The target is a DUF2019 domain-containing protein from Hyphomicrobiales, and the sequence shown may be one domain of it.

Target sequence: MTKRTRYQDAATSELVALFETITTEQCDASWCWQASRYNRLFGQMVAICDELKSRAGDQRLALLPLLQSENVQVRLMAAIQLLALAPDQARSALESVVASGYMPQVADARGMLRALDEGTYVSQ

Starting binder, a 66-residue minibinder: QKRLSKEEKKILRELLKIYIELYEEYGSPEEAMKALLEYMKENGYPDEFYEKVVKVYERWLRYLKL

Predicted complex (target, then binder):
């Protein structure tokens, strides 16, 4: 089974639901310090986002509602993916992650915001 | 090692709060992590905690490649 082939057959709405499930699981993995589990989930998240990006109009835009997720890792991952497409909304979501107090997500979001401001990260 | 205890997770979360303060001071996640590791060495933290906090920095580097 290849990650890419599995996701090519799914509707955009199904990929968004998978993204939310996977990033919710990433949150738990990060809070439990489970690096192997986190890394596997990270690979799945990237594959989903690559598929969404390849679809006409860059269907990562379908992740926009997840910027309002109650889960801090869901918000963080969606925000990073949306920086090129909806930069103001994505930055606001990153700031909400900073305000949340949840580690390690606070550190991730502050680092991303600083990298954006300094030009050391350029969204695609 | 197996699962981290609640106490160990609390310690790691407090270390990450120190990391953020260092990041504010140094302006570089790399320099802040170096400073955190030196602080941990000077205060006798177990080696296993070093690996765990470094993984937070390593995950952040992966985000920069997205």
């Amino acid at each position: 089974m290849t990650k890419r082939t599995r996701y090519q057959d799914a509707a955009t709405s199904e990929l968004v639901a998978l993204f939310e499930t996977i990033t919710t699981e990433q949150c738990d993995a990060s809070w439990c310090w489970q690096a192997s589990r986190y890394n596997r989930l990270f690979g799945q998240m990237v594959a989903i986002c690559d598929e969404l990006k390849s679809r006409a109009g860059d269907q990562r835009l379908a992740l926009l509602p997840l910027l309002q997720s109650e889960n801090v890792q869901v918000r963080l991952m969606a925000a990073i993916q949306l920086l090129a497409l909806a930069p103001d909304q994505a930055r606001s979501a990153l700031e909400s992650v900073v305000a949340s107090g949840y580690m390690p997500q606070v550190a991730d979001a502050r680092g991303m915001l600083r990298a954006l401001d300094e030009g050391t990260y350029v969204s695609q | 090692q197996k699962r981290l205890s609640k106490e160990e997770k609390k310690i790691l979360r407090e270390l990450l709060k120190i990391y953020i303060e260092l990041y504010e001071e140094y302006g570089s996640p790399e320099e802040a992590m170096k400073a955190l590791l030196e602080y941990m060495k000077e205060n006798g933290y177990p080696d296993e905690f070093y690996e765990k906090v470094v993984k937070v920095y390593e995950r952040w580097l992966r985000y920069l490649k997205l």

Everything said here about structure or binding was computed by a model, and none of it has been measured in a laboratory.

### Variant 1: I20K/L66M

Ile20 sits on the binder's first helix and packs against the target's Met103, Val106, Ala107 and Arg110. Leu66, in the loop at the binder's C-terminal end, touches the target's Phe42 and Ile80. What happens when a lysine replaces Ile20 and a methionine replaces Leu66?

Result: Predicted binding is much weaker, and the starting design remains the working design. The model no longer settles on a clear placement for the binder, so no new contacts can be read. A likely contributor is the lysine, which brings a positive charge to a greasy patch that also holds the target's Arg110.

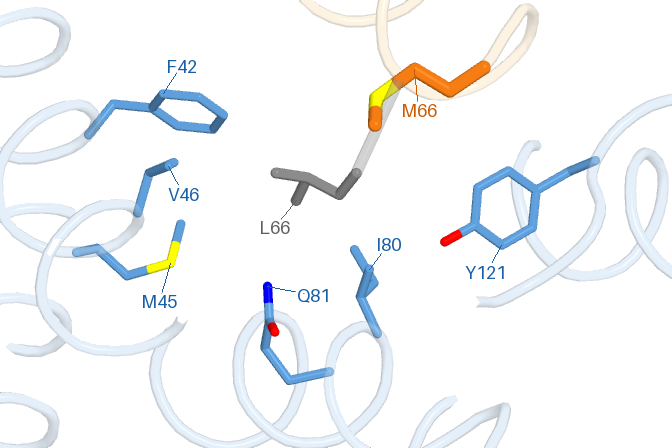
L66M, with the old side chain in gray, the new one in orange and the target's residues, including Phe42 and Ile80, in blue, laid onto the earlier design's pose. These views use one predicted model apiece and draw its polar contacts as dashes; the text follows the consensus of the predictions, so the two can differ.

### Variant 2: I20N/E24Y

Ile20 is changed again, this time to asparagine, which is polar but uncharged. One turn further along the same helix, Glu24 forms a salt bridge with the target's Arg110, and it becomes tyrosine. Can the first helix hold its place with both substitutions?

Result: The variant ranks far worse and is not carried forward. Its pose is too uncertain to show what either new residue touches. The pair would be expected to cost both greasy contact at position 20 and a charge pairing at position 24, though the two effects cannot be separated.

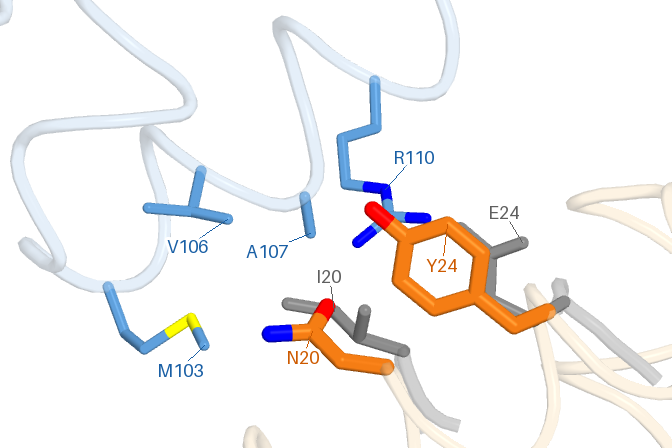
I20N and E24Y, laid onto the earlier design's pose near the target's Met103, Val106, Ala107 and Arg110.

### Variant 3: L12M/L16P

Leu12 and Leu16 are neighbors on one face of the first helix. Both pack on the target's Trp33, and Leu16 also reaches the target's Met103 and Pro104. Leu12 becomes methionine and Leu16 becomes proline. How well does a helix take that?

Result: The calculation strongly disfavors it, so the working design stands. No dependable interface emerges from the model. Proline usually disrupts the middle of a helix, which probably matters here, but the methionine came along with it and its share is unknown.

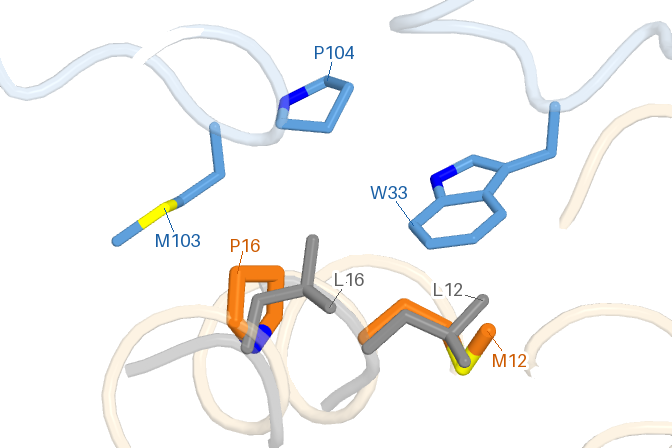
L16P and L12M, laid onto the earlier design's pose beside the target's Trp33, Met103 and Pro104.

### Variant 4: L12Y/Y63V

On the third helix, Tyr63 hydrogen-bonds to the target's Tyr38 and Asp108 and packs on the target's Phe42, Leu76, Met77, Ile80 and Asp108. It becomes valine, while Leu12, on the target's Trp33, becomes tyrosine. Does moving an aromatic ring from one site to another keep the balance?

Result: Predicted affinity falls sharply, and neither substitution is kept. The binder's position is left unresolved. Valine is much smaller than tyrosine and has no polar group in its side chain, so it probably cannot replace the contacts Tyr63 made.

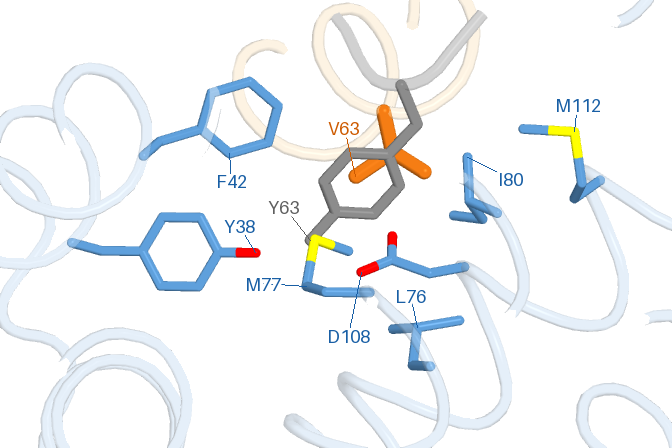
Y63V in close-up, with the target's Tyr38, Phe42, Leu76, Met77, Ile80, Asp108 and Met112.

### Variant 5: G27Y/L66N

Gly27 lies in the loop after the first helix, where its backbone hydrogen-bonds to the target's Arg114. Leu66 packs on the target's Phe42 and Ile80. Gly27 becomes tyrosine and Leu66 becomes asparagine. Is there room for a ring in one loop, and for a polar group in the other?

Result: This one ranks far lower than the working design, which is retained. The model offers no trustworthy arrangement to inspect. A polar asparagine is a poor match for Phe42 and Ile80, and that may be part of the loss.

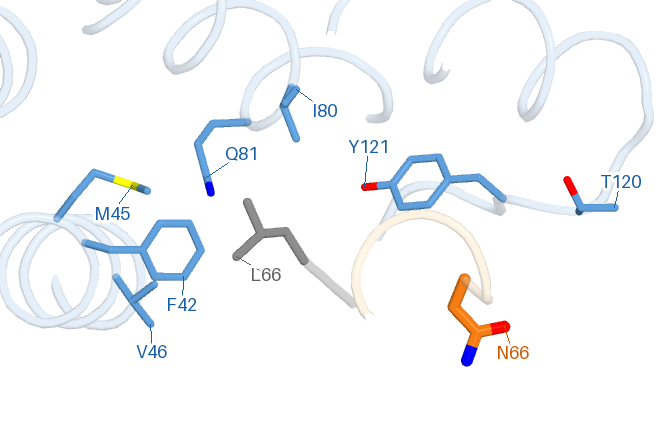
L66N, laid onto the earlier design's pose near the target's Phe42, Met45, Val46, Ile80, Gln81, Thr120 and Tyr121.

### Variant 6: R3E/R59K

Arg3, near the start of the binder, makes no lasting contact with the target. Arg59, on the third helix, packs on the target's Tyr38. Arg3 becomes glutamate, reversing its charge, and Arg59 becomes lysine, keeping its charge. Which matters more, the charge or the shape?

Result: Predicted binding is far weaker, and the working design does not change. The pose is lost, and the earlier contacts do not explain why so mild a change at position 59, joined to one away from the interface, should cost so much.

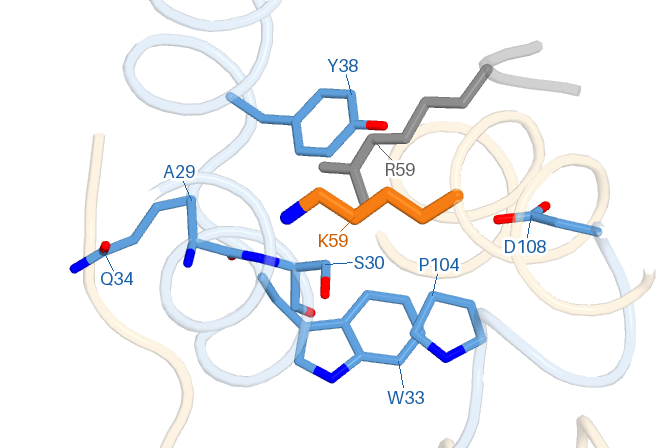
R59K, laid onto the earlier design's pose, with target residues including Trp33, Tyr38 and Asp108.

### Variant 7: L16F/R59K

R59K returns, now with a different partner. Leu16, which packs on the target's Trp33, Met103 and Pro104, becomes phenylalanine. Might a larger greasy side chain gain from sitting beside a tryptophan?

Result: The variant ranks much worse and is dropped. Again the model cannot place the binder with confidence. Phenylalanine is greasy enough for this site, so its bulk is the more plausible difficulty, but R59K has now been present in two poor variants and could be responsible.

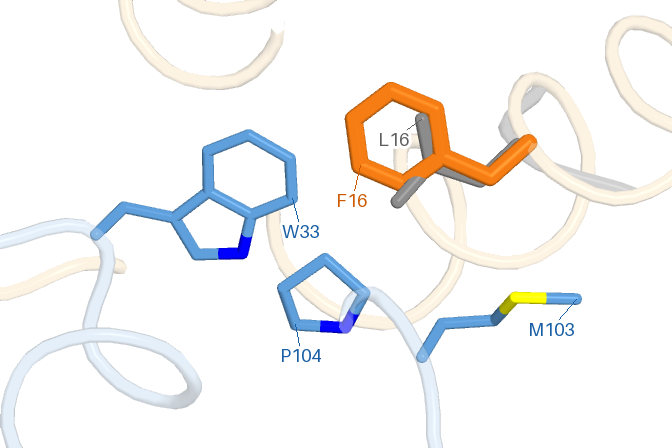
L16F, laid onto the earlier design's pose beside the target's Trp33, Met103 and Pro104.

### Variant 8: L12M/L66V

Both substitutions here swap one greasy side chain for another. Leu12, on the target's Trp33, becomes methionine, and Leu66, on the target's Phe42 and Ile80, becomes valine. Is greasiness alone enough at these two sites?

Result: The calculation disfavors the pair by a wide margin, leaving the working design in place. No reliable contacts can be listed. Since polarity hardly changes, the fit of the side chains may be what suffers, though nothing in the model shows this directly.

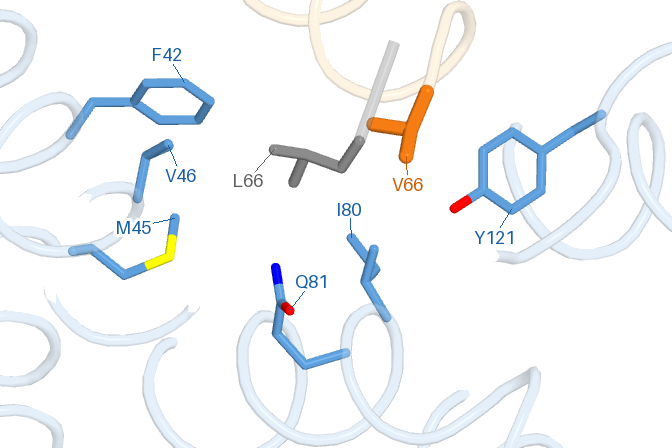
L66V, laid onto the earlier design's pose near the target's Phe42, Met45, Val46, Ile80, Gln81 and Tyr121.

### Variant 9: L4M/L64D

Leu4, in the loop before the first helix, packs on the target's Trp33. Leu64, near the end of the third helix, packs on the target's Tyr121. They become methionine and aspartate. What does a negative charge do beside that tyrosine?

Result: Predicted affinity drops a long way, and the substitutions are set aside. The model loses its grip on where the binder sits. Aspartate is small and charged, a poor stand-in for leucine's greasy contact, so it is a reasonable suspect.

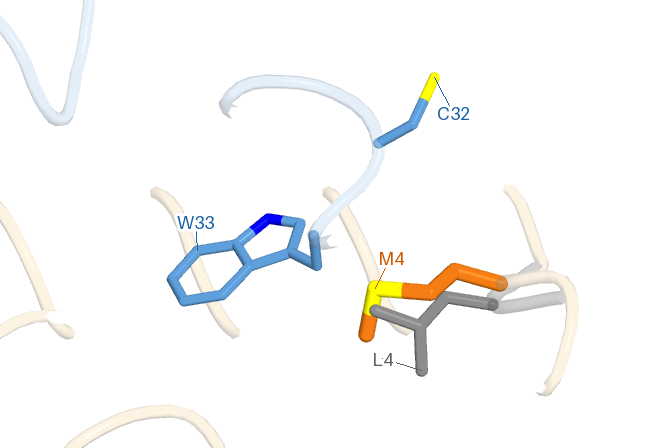
L4M, laid onto the earlier design's pose with the target's Cys32 and Trp33.

### Variant 10: E24D/R59H

Glu24, salt-bridged to the target's Arg110, becomes aspartate, which has the same charge on a shorter side chain. Arg59, packed on the target's Tyr38, becomes histidine. Is the right charge enough if the reach is shorter?

Result: The variant ranks far below the working design, which carries on. No confident interface is predicted. Aspartate may fall short of Arg110, and histidine is smaller than arginine, but the two changes cannot be told apart.

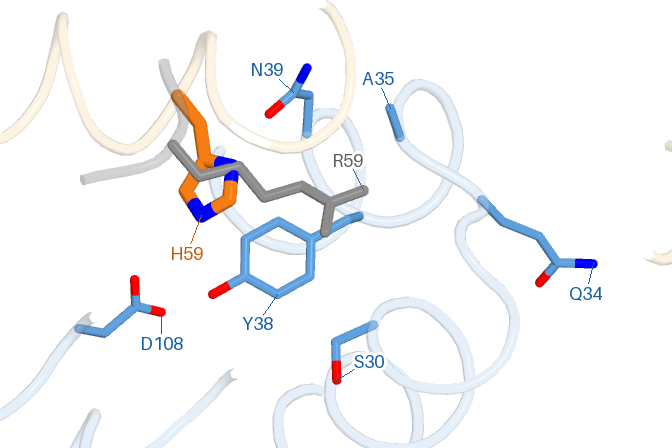
R59H in close-up, with the target's Ser30, Gln34, Ala35, Tyr38, Asn39 and Asp108.

### Variant 11: R59M/Y63V

Two neighbors on the third helix change together. Arg59, on the target's Tyr38, becomes methionine. Tyr63, with its hydrogen bonds to the target's Tyr38 and Asp108 and its broad greasy contact, becomes valine. Can methionine make up for a smaller residue next door?

Result: Predicted binding is again much weaker, so the working design is kept. This time the contacts can be read. Met59 touches the target's Ala35 and Tyr38, but Val63 keeps only Phe42 and Asp108, losing Leu76, Met77, Ile80 and both hydrogen bonds. The binder's Trp60 gains a hydrogen bond to Asp108. Valine's small size probably explains the lost contact.

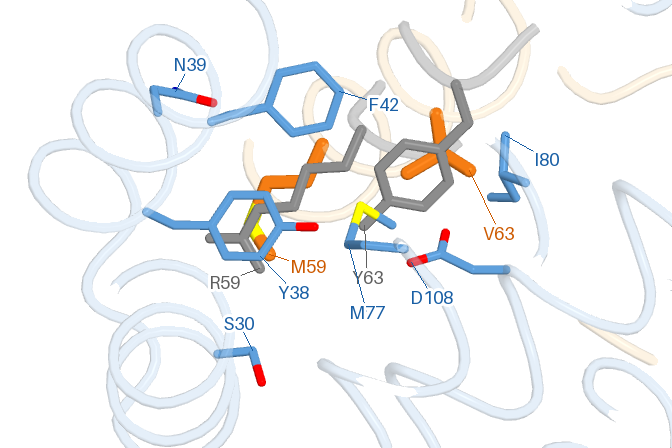
Y63V and R59M in close-up, with the target's Ser30, Tyr38, Asn39, Phe42, Met77, Ile80 and Asp108.

### Variant 12: G27W/V56P

Gly27, whose backbone hydrogen-bonds to the target's Arg114, becomes tryptophan. Val56, on the third helix against the target's Trp33 and Pro104, becomes proline. How much change can a loop and a helix absorb at once?

Result: Very little, by this prediction: the variant ranks far worse and goes no further. The binder has no well-defined pose. Proline within a helix is a likely source of trouble, while the tryptophan's part stays unknown.

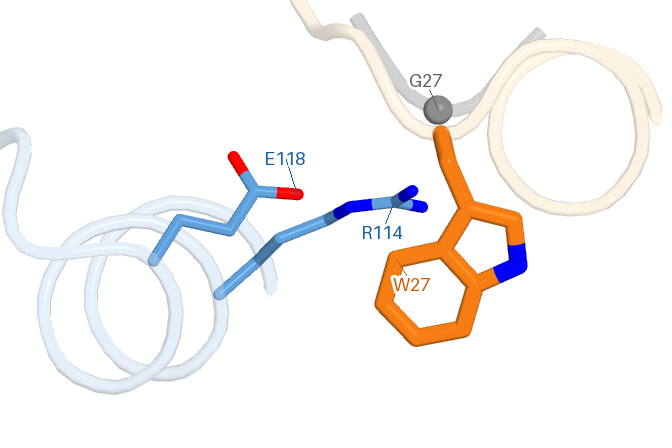
G27W, laid onto the earlier design's pose near the target's Arg114 and Glu118.

### Variant 13: I20M/K52M

Ile20 becomes methionine, which is still greasy. Lys52, on the third helix against the target's Trp33, becomes methionine too. Do these sites accept a flexible, uncharged side chain?

Result: The calculation strongly disfavors the variant, and the working design holds. Yet Met20 keeps all four of Ile20's partners, and Met52 still packs on Trp33. Elsewhere, the binder's Tyr19 loses the target's Ala107 and Val56 loses Pro104, while Arg59 gains a salt bridge with Asp108. These contacts do not account for so large a drop.

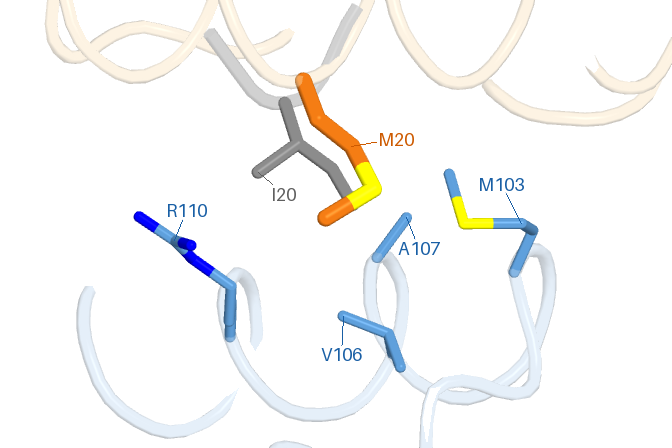
I20M in close-up, with the target's Met103, Val106, Ala107 and Arg110.

### Variant 14: L12M/L64K

L12M appears once more, now with Leu64 changed to lysine. Leu12 packs on the target's Trp33, and Leu64 on the target's Tyr121. Will a long, positively charged side chain suit the tyrosine better than a short, negative one?

Result: It does not appear to. Predicted affinity is far lower, the pose is unclear, and the working design is unchanged. Both charged residues tried at position 64 come out badly, which fits a preference for a greasy side chain, although each had a partner.

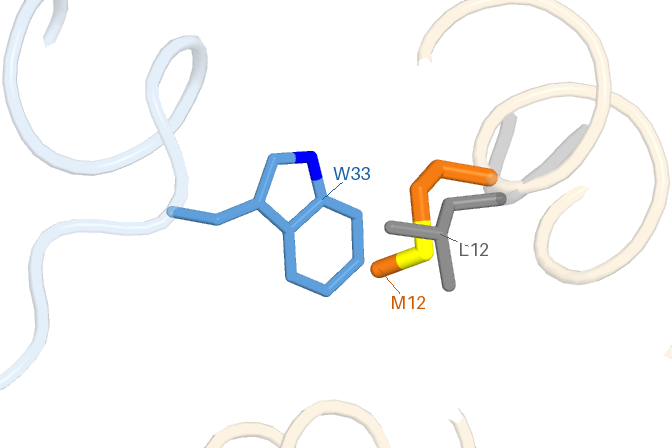
L12M, laid onto the earlier design's pose beside the target's Trp33.

### Variant 15: Y23L/R62M

Tyr23, on the first helix, packs on the target's Arg110, Gly111 and Arg114. Arg62, on the third, hydrogen-bonds to the target's Asn39 and packs on Phe42. They become leucine and methionine. Does the interface need these two larger, more polar side chains?

Result: The variant ranks about level with the working design, so it is not adopted. Leu23 makes only light contact with the target's Ala107 and Arg114, and Met62 keeps Phe42 but not the hydrogen bond to Asn39. Neither original side chain seems essential, at least when both change together.

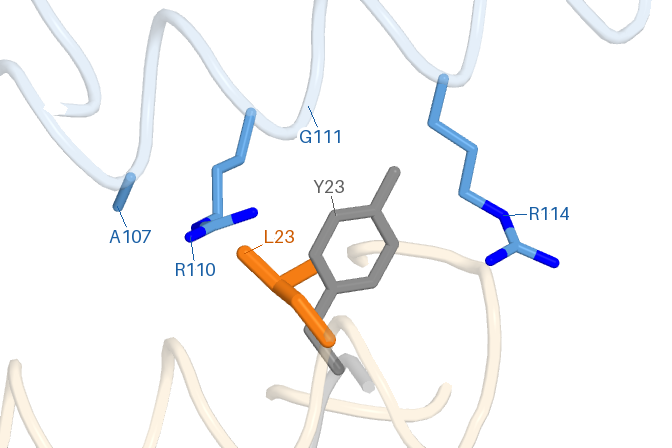
Y23L in close-up, with the target's Ala107, Arg110, Gly111 and Arg114.

### Variant 16: Y23F/Y63W

Tyr23 becomes phenylalanine, a ring without the hydroxyl. Tyr63, deep in contact with the target's Phe42, Met77, Ile80 and Asp108, becomes tryptophan, a larger ring. Is a bigger aromatic better here?

Result: Predicted binding is much weaker, and the working design stays. The model commits to no pose. Tryptophan may be too bulky for the space Tyr63 fills, but Y23F cannot be cleared on this evidence.

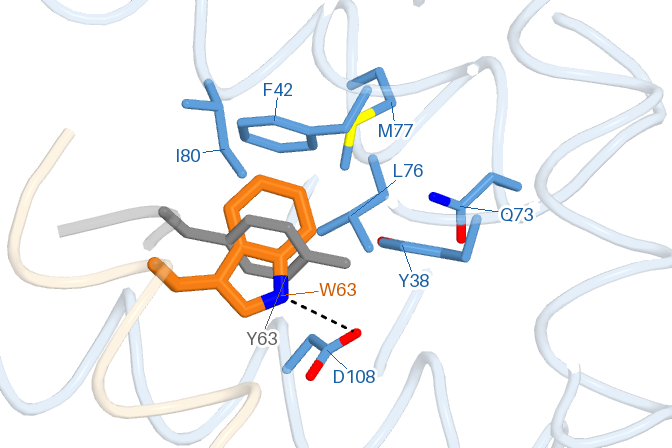
Y63W in close-up, with the target's Tyr38, Phe42, Gln73, Leu76, Met77, Ile80 and Asp108.

### Variant 17: W60F/Y63F

Trp60 packs on the target's Gly111, and one turn away Tyr63 has its hydrogen bonds to the target's Tyr38 and Asp108. Both become phenylalanine. Is it worth giving up those hydrogen bonds for two plain rings?

Result: The variant ranks far better and becomes the new working design. Phe63 keeps the target's Phe42, Met77, Ile80 and Asp108 and adds Met112, while Phe60 touches Gly111 and Met112. A greasy ring of middling size probably suits this patch, but the gain belongs to the pair.

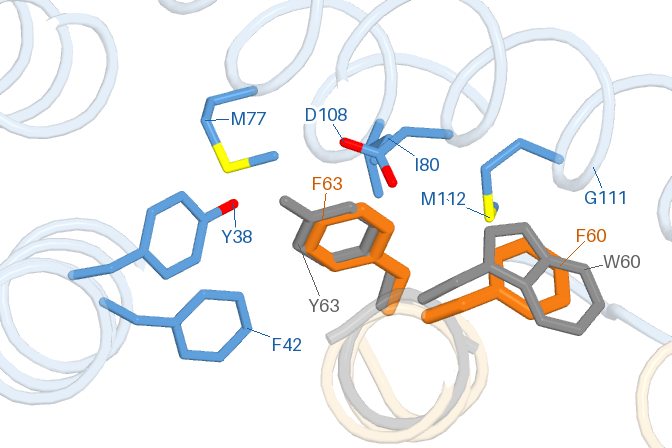
Y63F and W60F in close-up, with the target's Tyr38, Phe42, Met77, Ile80, Asp108, Gly111 and Met112.

### Variant 18: Y23I/K55E

In the new working design, Tyr23 packs on the target's Gly111 and Arg114, and Lys55, on the third helix, packs on the target's Ala35. Tyr23 becomes isoleucine, and Lys55 becomes glutamate, reversing its charge. Does either site depend on what it had?

Result: Predicted binding is stronger, and both substitutions are carried forward. Ile23 packs on the target's Arg110 and Arg114, and Glu55 still touches Ala35. Nearby, the binder's Phe60 adds Ala115 and Pro29 adds Gly111. A compact greasy residue may let the helices settle closer here, but the credit is shared.

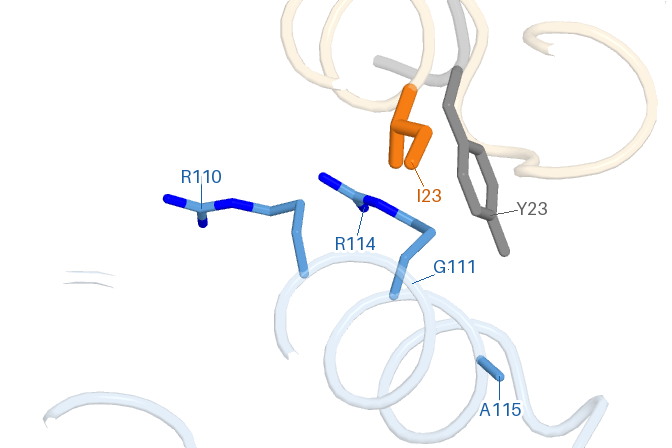
Y23I in close-up, with the target's Arg110, Gly111, Arg114 and Ala115.

### The final design

The last working design is the best overall, and it ranks far better than the start. It carries Y23I, K55E, W60F and Y63F.

Final sequence: QKRLSKEEKKILRELLKIYIELIEEYGSPEEAMKALLEYMKENGYPDEFYEKVVEVYERFLRFLKL

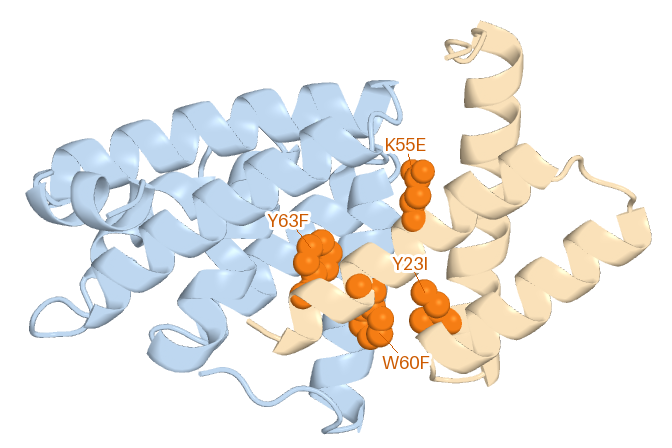
The whole final complex, with the target in pale blue, the binder in pale orange and the side chains that differ from the start as orange spheres.

### What this target wants from a binder

The predictions favor a mostly greasy interface built from the binder's first and third helices. Around the target's Trp33, leucines at positions 4, 12 and 16 do the work, with Val56 beside them. Every replacement tried there ranks far worse, though always with a partner.

Position 63 matters most clearly. Phenylalanine, introduced with W60F, goes with the largest gain, while valine and tryptophan appear only in poor variants. The target's Phe42, Met77, Ile80 and Met112 seem to want a ring of moderate size. Position 20 favors isoleucine against the target's Met103, Val106 and Ala107, and even methionine fares badly in its pairing.

Charge has its place: Glu24 faces the target's Arg110, and both replacements tried there do poorly in company. Arg59, beside the target's Tyr38, is best left alone, as are Leu64 and Leu66. Position 23 is more forgiving, since leucine holds level and isoleucine accompanies a gain. Position 55 accepts glutamate.

What to avoid, then, is proline within the helices, polar or charged residues in the greasy patches, and bulky rings at Gly27. Mild swaps in the core also deserve caution, because several rank far worse for reasons the contacts do not reveal.